# A nanobody against a DUF2914 domain

The nanobody covered a patch of strands and loops on a DUF2914 domain-containing protein from Myxococcota. The patch was rich in arginine and lysine, with a leucine and a tryptophan set among the positive charges.

Target sequence: MKSTRWIVMGLCLALSSTAFAEAAKGDVAAEVKAGTGVEKRAVVGEGTTFPAGTTVWVWSRVKGAEGSVKHVWKRDGNPVWTATLRVGSRLWSTQSRRTIPKAGAWEVDVQTADGASIGTIAFTVQ

Starting nanobody: QVQLQESGGGLVQAGGSLRLSCAASGSDLSFGLMGWYRQAPGKQREFVAISDGEATLYAGSVKGRFTISRDNAKNTVYLQMNSLEPEDTAVYYCNVLIDYTEYWGQGTQVTVSA

Backbone model:
Amino acid sequence: MKSTRWIVMGLCLALSSTAFAEAAKGDVAAEVKAGTGVEKRAVVGEGTTFPAGTTVWVWSRVKGAEGSVKHVWKRDGNPVWTATLRVGSRLWSTQSRRTIPKAGAWEVDVQTADGASIGTIAFTVQ
Amino acid sequence: QVQLQESGGGLVQAGGSLRLSCAASGSDLSFGLMGWYRQAPGKQREFVAISDGEATLYAGSVKGRFTISRDNAKNTVYLQMNSLEPEDTAVYYCNVLIDYTEYWGQGTQVTVSA
């Protein structure tokens, strides 16, 4: 099933505290969350709307992959930064962060090393 | 130094159940990545189940039949094995990853008779 965040639900403004994407490659997937920190492999201050100037943390739990994944940070649909992150086991949590000084619409796409998207999170900075 | 002690293996008839335990000493497993692997005679060691304390992942061949769980107060991880089949016969190994260091148990034999 494919859905865009504004088409499927009418009220699905991508504002849920947890976002999932269906894996394109069978059993490889990531659970992705955004927040204001990460402690003990869990997101803290979880949300999808943050004030300008916030350091936003994007956390992902990766299943079924090893080696590395990428967090591709997109502002208003445009990739602006890619973090390459170690995946040390078949079940692995990792994160990236960025301080965001201005309002905008953000998405972080979690990709395998070969570029396949395995999960995403959308958030806004206001 | 982390040390792992498995128990609960044995001989069981097909369709039966066993519960494996892996008690750890030397570190707090609350934040550990804990799992089970198995090795049948003449085969390479294969993944069975893994948990980070919140999420789990299972090999396809055991999903729905096996359940990994943990008791952090006892520093122990469990593998509940239901609906056992002869192809589940193997030495089962506990595995723990803490602070980027991987530890293995000595293994416990599970034998499932037809």

Numbering runs sequentially along each chain and follows no antibody scheme. Every structure and outcome here reflects a computed view of the interface, and none was measured in a laboratory.

At the start, the binder's CDR1 met target K40, R41, L91 and W92, while CDR2 lay against target R61, K63, R90 and L91. CDR3 reached target R86 and W92, and framework residue F47 rested on target R90. Each variant was made from the baseline, the best design up to that point, and all substitutions were in the binder.

## The surface around target R61, L91 and W92

Carrying D52L and L97R, the nanobody was predicted to bind far more weakly than the starting design, which remained the baseline. Binder D52 had formed a salt bridge with target R61 and leaned on L91, while binder L97 had covered target W92. The variant could not be placed reliably. Removing a charge pair and bringing arginine to a basic surface were both plausible causes.

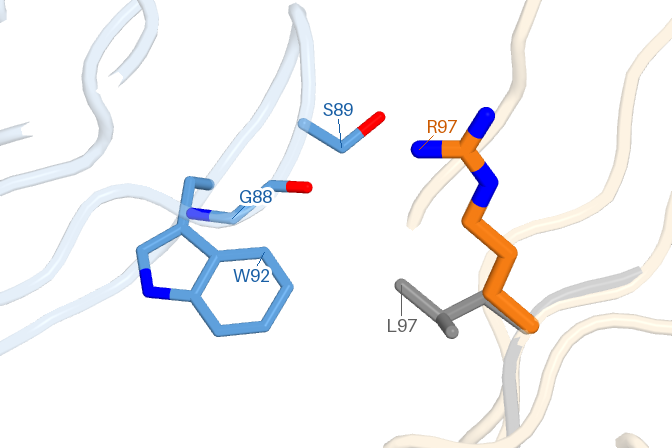
L97R is laid onto the earlier pose near target G88, S89 and W92, with the old side chain gray, the new one orange and target residues blue. These views use one predicted model apiece and draw its polar contacts as dashes; the description keeps to bonds found in a majority of the models.

A55D was expected to lower affinity sharply and was dropped. The small binder alanine had sat against target R61 and L91, and no dependable pose emerged with aspartate. A nearby arginine apparently did not compensate for putting a larger, charged group beside the target leucine.

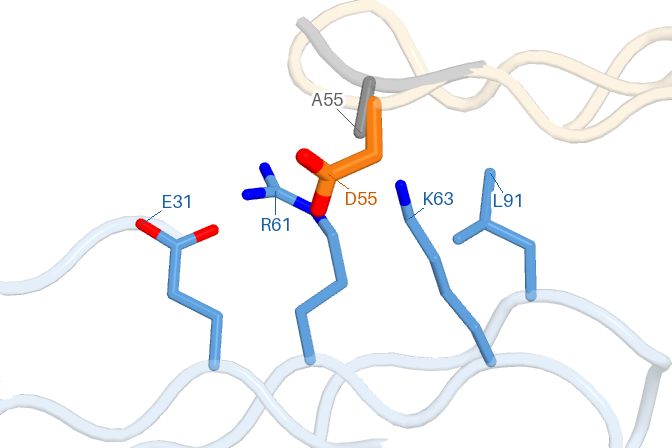
A55D is superimposed on the earlier pose beside target R61, K63 and L91.

Next came D52E, with predicted binding far looser than the baseline's, and it was discarded. Glutamate kept the contacts with target R61 and L91, adding a salt bridge to R41 and hydrogen bonds to S93. However, binder L33 lost its contact with target L91. The longer side chain may have disturbed the neighboring packing, although the contacts did not readily explain so large a loss.

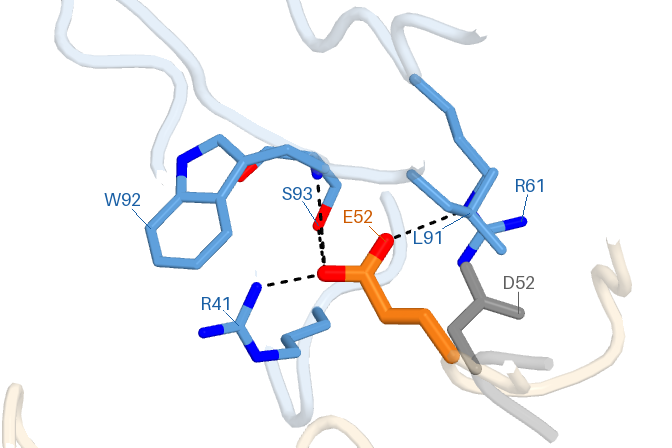
D52E is shown among target R41, R61, L91, W92 and S93.

With L33Y, the nanobody was predicted to be a stronger binder, and this variant became the baseline. Tyrosine preserved leucine's contacts with target L91 and W92, reached R41 as well, and formed a hydrogen bond to the backbone of target S93. A broad ring with a polar tip seemed to suit this boundary between nonpolar side chains and accessible backbone.

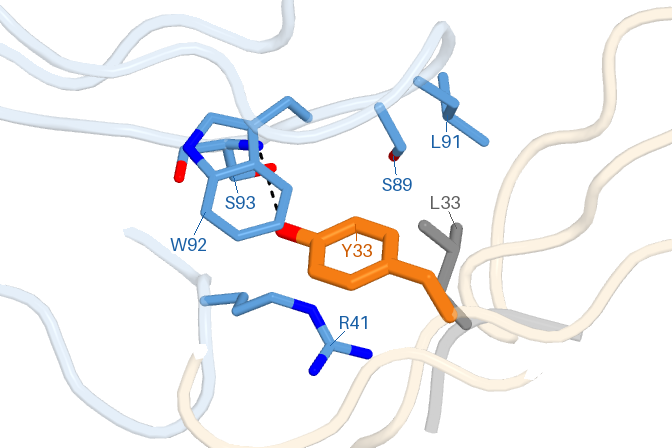
L33Y appears with target R41, L91, W92 and S93.

## From the target's K40 loop to W92

F31D, G32A and L97I together were predicted to raise affinity, and all three were carried forward. Binder D31 retained phenylalanine's contact with target K40 and its backbone hydrogen bond to R41, and added a salt bridge to K40. Binder A32, like the glycine before it, only grazed target R41. Binder I97 settled against target W92, which L97 had merely brushed in the preceding baseline. Either the charge pair or the closer packing could have helped, but no substitution was tested separately.

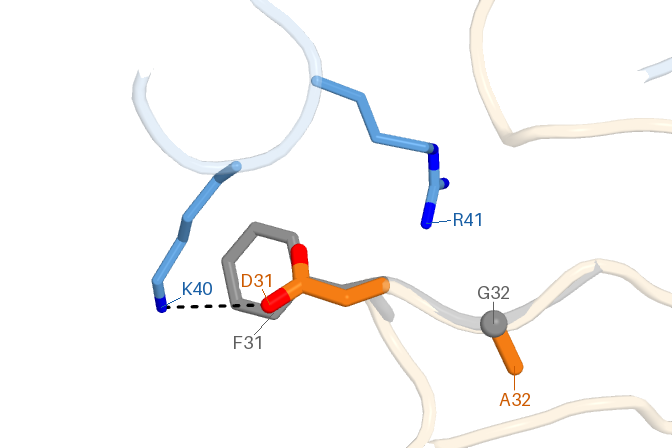
F31D and G32A are shown by target K40 and R41, with the old binder laid onto the new pose.

For D52G with Y100D, the prediction was much looser binding, so the baseline stood. Binder D52 had provided a backbone hydrogen bond to target R41 alongside its R61 and L91 contacts, and binder Y100 had rested on target W92. The variant had no convincing pose. Glycine removed the charge that paired with R61 and may have loosened CDR2, but its effect could not be separated from that of Y100D.

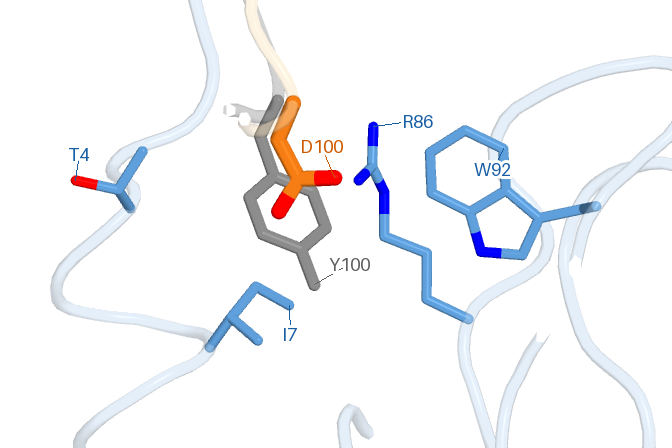
Y100D is overlaid on the earlier pose near target T4, I7, R86 and W92.

Bearing Y33L and E102S, the nanobody was predicted to bind more weakly, and the pair was not kept. Binder L33 still touched target L91 and W92 but gave up the R41 contact and the hydrogen bond to S93. Neither glutamate nor serine at binder position 102 made a lasting contact with the target, which left the loss of tyrosine as the likelier cause.

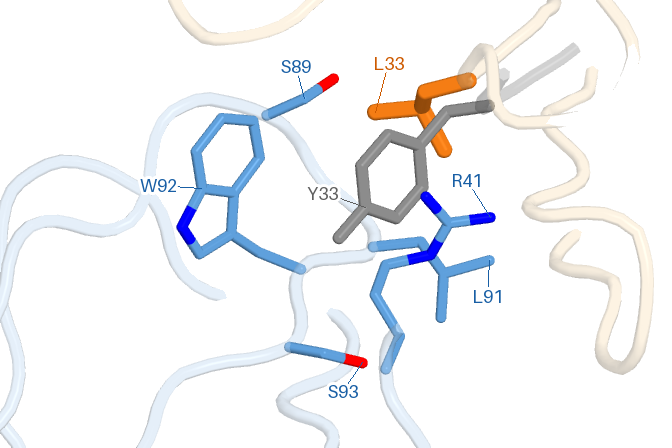
Y33L is drawn against target R41, L91, W92 and S93.

Y33F with Y100R was expected to reduce affinity greatly and was also set aside. The binder tyrosines had both contacted target W92, and the variant's placement was too uncertain to assign new contacts. Phenylalanine lacked the hydroxyl for bonding to the backbone of target S93, while arginine brought positive charge near target R86. Either change might have been costly.

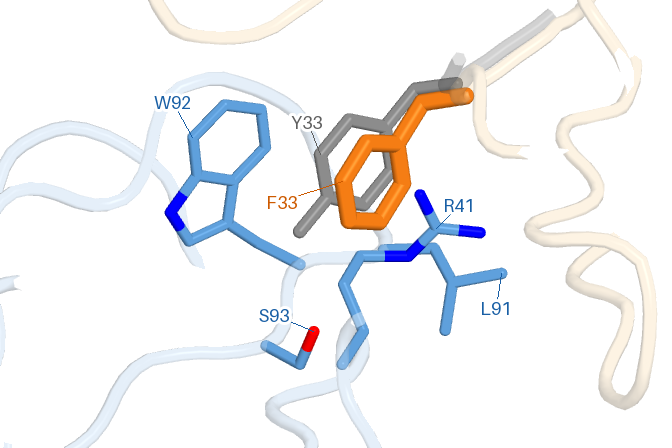
Y33F is shown beside target R41, L91, W92 and S93.

## CDR2 and the neighboring loops

In the case of I50V, modelled binding was looser, and isoleucine stayed. Both binder side chains lay against target L91, so no lost partner explained the result. Valine, one carbon smaller, presumably filled the space beside that leucine less completely.

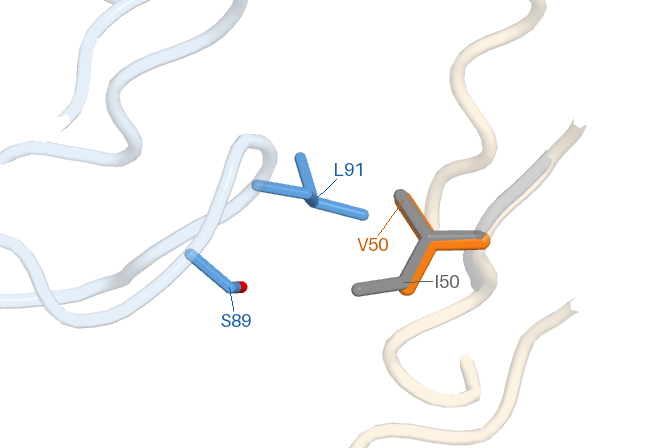
I50V appears next to target S89 and L91.

Carrying D52P, the nanobody was predicted to be a far weaker binder, and the baseline was unchanged. Aspartate had engaged target R41, R61 and L91, whereas the proline variant found no reliable placement. Proline offered neither a negative charge nor a backbone NH, and it restricted the loop's shape. Together with D52E, this suggested that the site depended on both the charge and the geometry of aspartate.

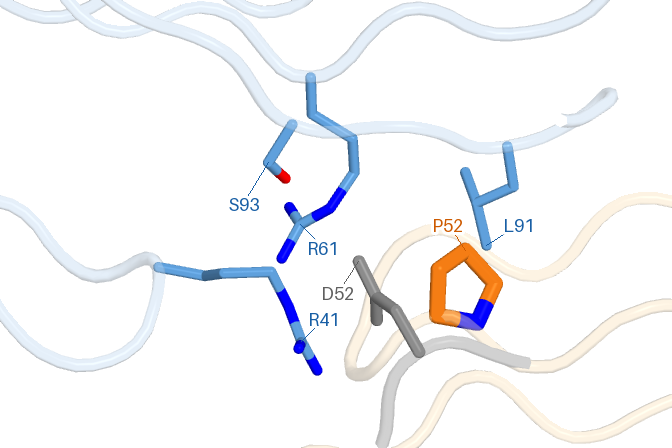
D52P is laid onto the earlier pose among target R41, R61, L91 and S93.

E54V with Y100Q was expected to increase affinity, and both entered the baseline. Binder V54 packed against target R61, which glutamate had only skimmed. Binder Q100 gave up tyrosine's contact with target W92 and just brushed R86. Valine may have suited the nonpolar stretch of the R61 side chain, but neither substitution could be credited alone. The pair did show that the model could do without a ring at binder position 100.

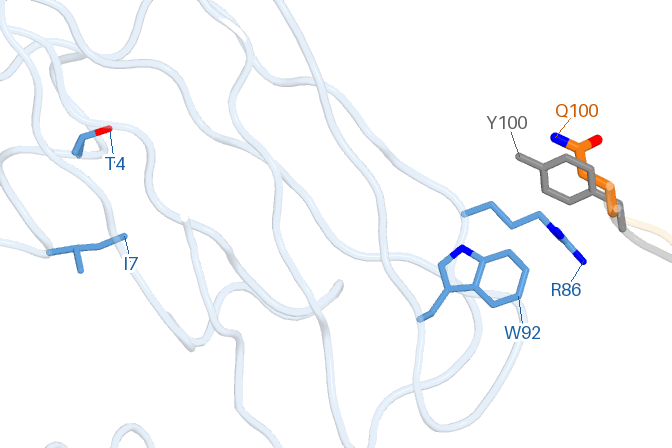
Y100Q is shown with target T4, I7, R86 and W92.

I98L gave computed binding that was indistinguishable from the baseline's, and it was not adopted. Neither side chain at this CDR3 position held a steady contact with the target, consistent with a conservative exchange outside the contact surface.

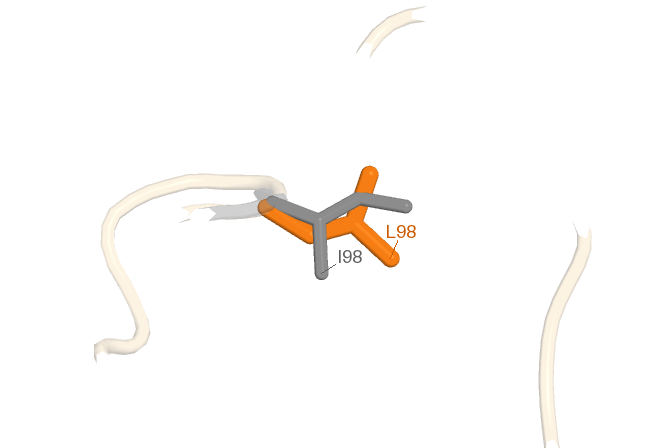
I98L is shown with the old binder laid onto the new pose and no target residue close enough to draw.

With Y33L alone, the nanobody was expected to bind more weakly, so tyrosine was retained. Leucine again kept target L91 and W92 while losing R41 and the hydrogen bond to S93, and the binder shifted on the target. This variant isolated the substitution and supported the earlier inference that tyrosine's additional contacts mattered.

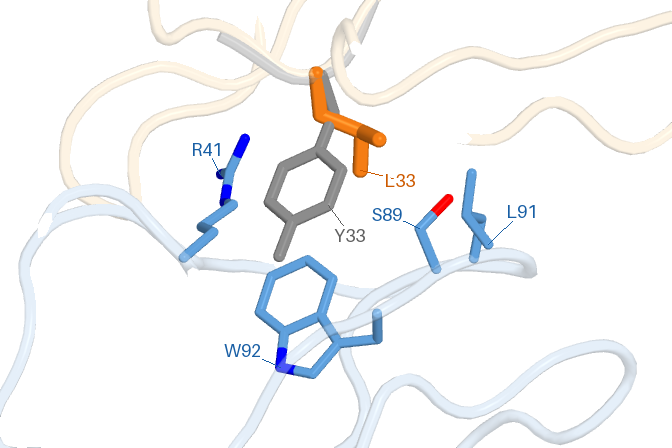
Y33L appears near target R41, S89, L91 and W92, with the old binder superimposed on the new pose.

## Target K63, R90 and the periphery

D52Q, V54M and L57Q together were predicted to lower affinity steeply, and none was kept. In the baseline, binder D52 and V54 both met target R61, and binder L57 lay against target K63 and R90. No trustworthy pose was found for the variant. Losing the salt bridge fitted the other results at position 52, although the longer methionine or the polar glutamine at 57 could also have contributed.

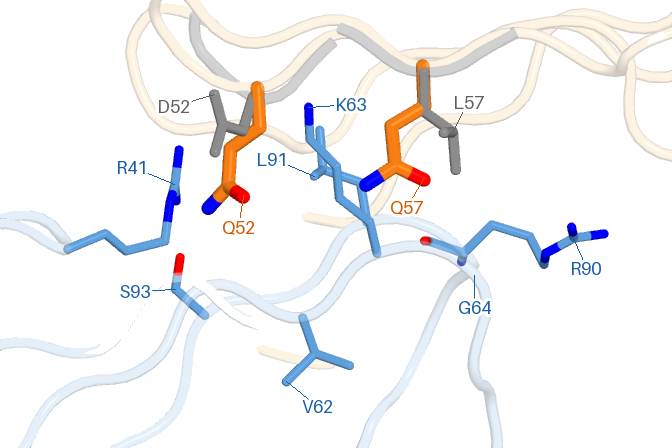
L57Q and D52Q are overlaid on the earlier pose near target R41, R61, K63, R90 and L91.

For L29F, L57V and D99N together, predicted binding was about the same, and the baseline stayed. Binder V57 preserved leucine's contacts with target K63 and R90 and also touched L91. Binder positions 29 and 99 made no persistent contact before or after. A smaller nonpolar residue thus seemed acceptable at 57, though its extra contact brought no evident gain in this combination.

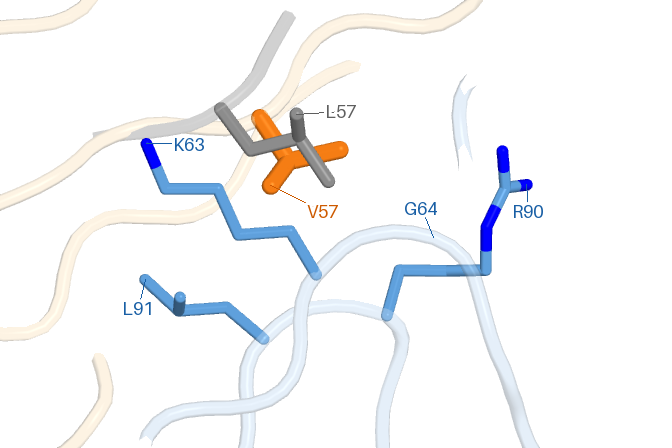
L57V is drawn with target K63, G64, R90 and L91.

Bearing E102S alone, the nanobody was expected to bind no differently from the baseline, which was retained. Neither residue engaged the target steadily, although binder Q100 now rested against target R86. This neutral result further implicated Y33L in the earlier loss when the two were combined.

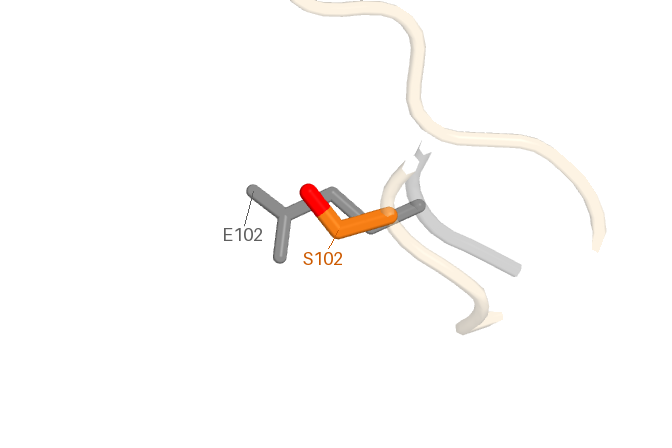
E102S is shown with no target residue near enough to draw.

## The interface as a whole

The best design carried F31D, G32A, L33Y, E54V, L97I and Y100Q. It was predicted to bind far better than the starting nanobody, and its interface was modelled with confidence.

Final nanobody: QVQLQESGGGLVQAGGSLRLSCAASGSDLSDAYMGWYRQAPGKQREFVAISDGVATLYAGSVKGRFTISRDNAKNTVYLQMNSLEPEDTAVYYCNVIIDQTEYWGQGTQVTVSA

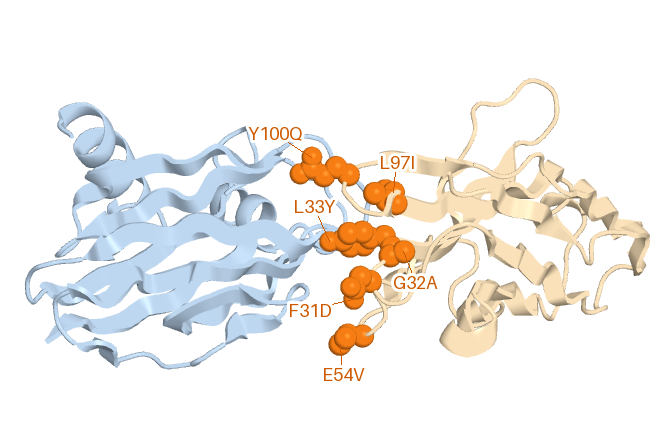
The whole final complex is shown with the target pale blue, the binder pale orange and the side chains that differ from the start as orange spheres.

The predictions favored a binder that surrounded target L91 and W92 with nonpolar side chains and placed a few polar groups precisely. The clearest preferences were aspartate at binder position 52, paired with target R61, and tyrosine at 33, spanning target R41, L91 and W92 while bonding to the S93 backbone. Beside target L91, isoleucine was preferred to valine at binder position 50, and alanine to aspartate at 55.

Support for binder D31, A32, V54, I97 and Q100 came only from combined substitutions. In the final model, V54 lay on target R61 and I97 on target W92, while D31 kept its backbone bond to target R41 without the earlier K40 salt bridge. Leucine or valine at binder position 57 covered target K63 and R90, and binder F47, never varied, also met R90.

The predictions argued against replacing binder D52, even with glutamate, against shrinking Y33 or I50, and against adding acidic residues simply because the target was basic. On this surface, they favored negative charge only where the side chain also appeared to fit.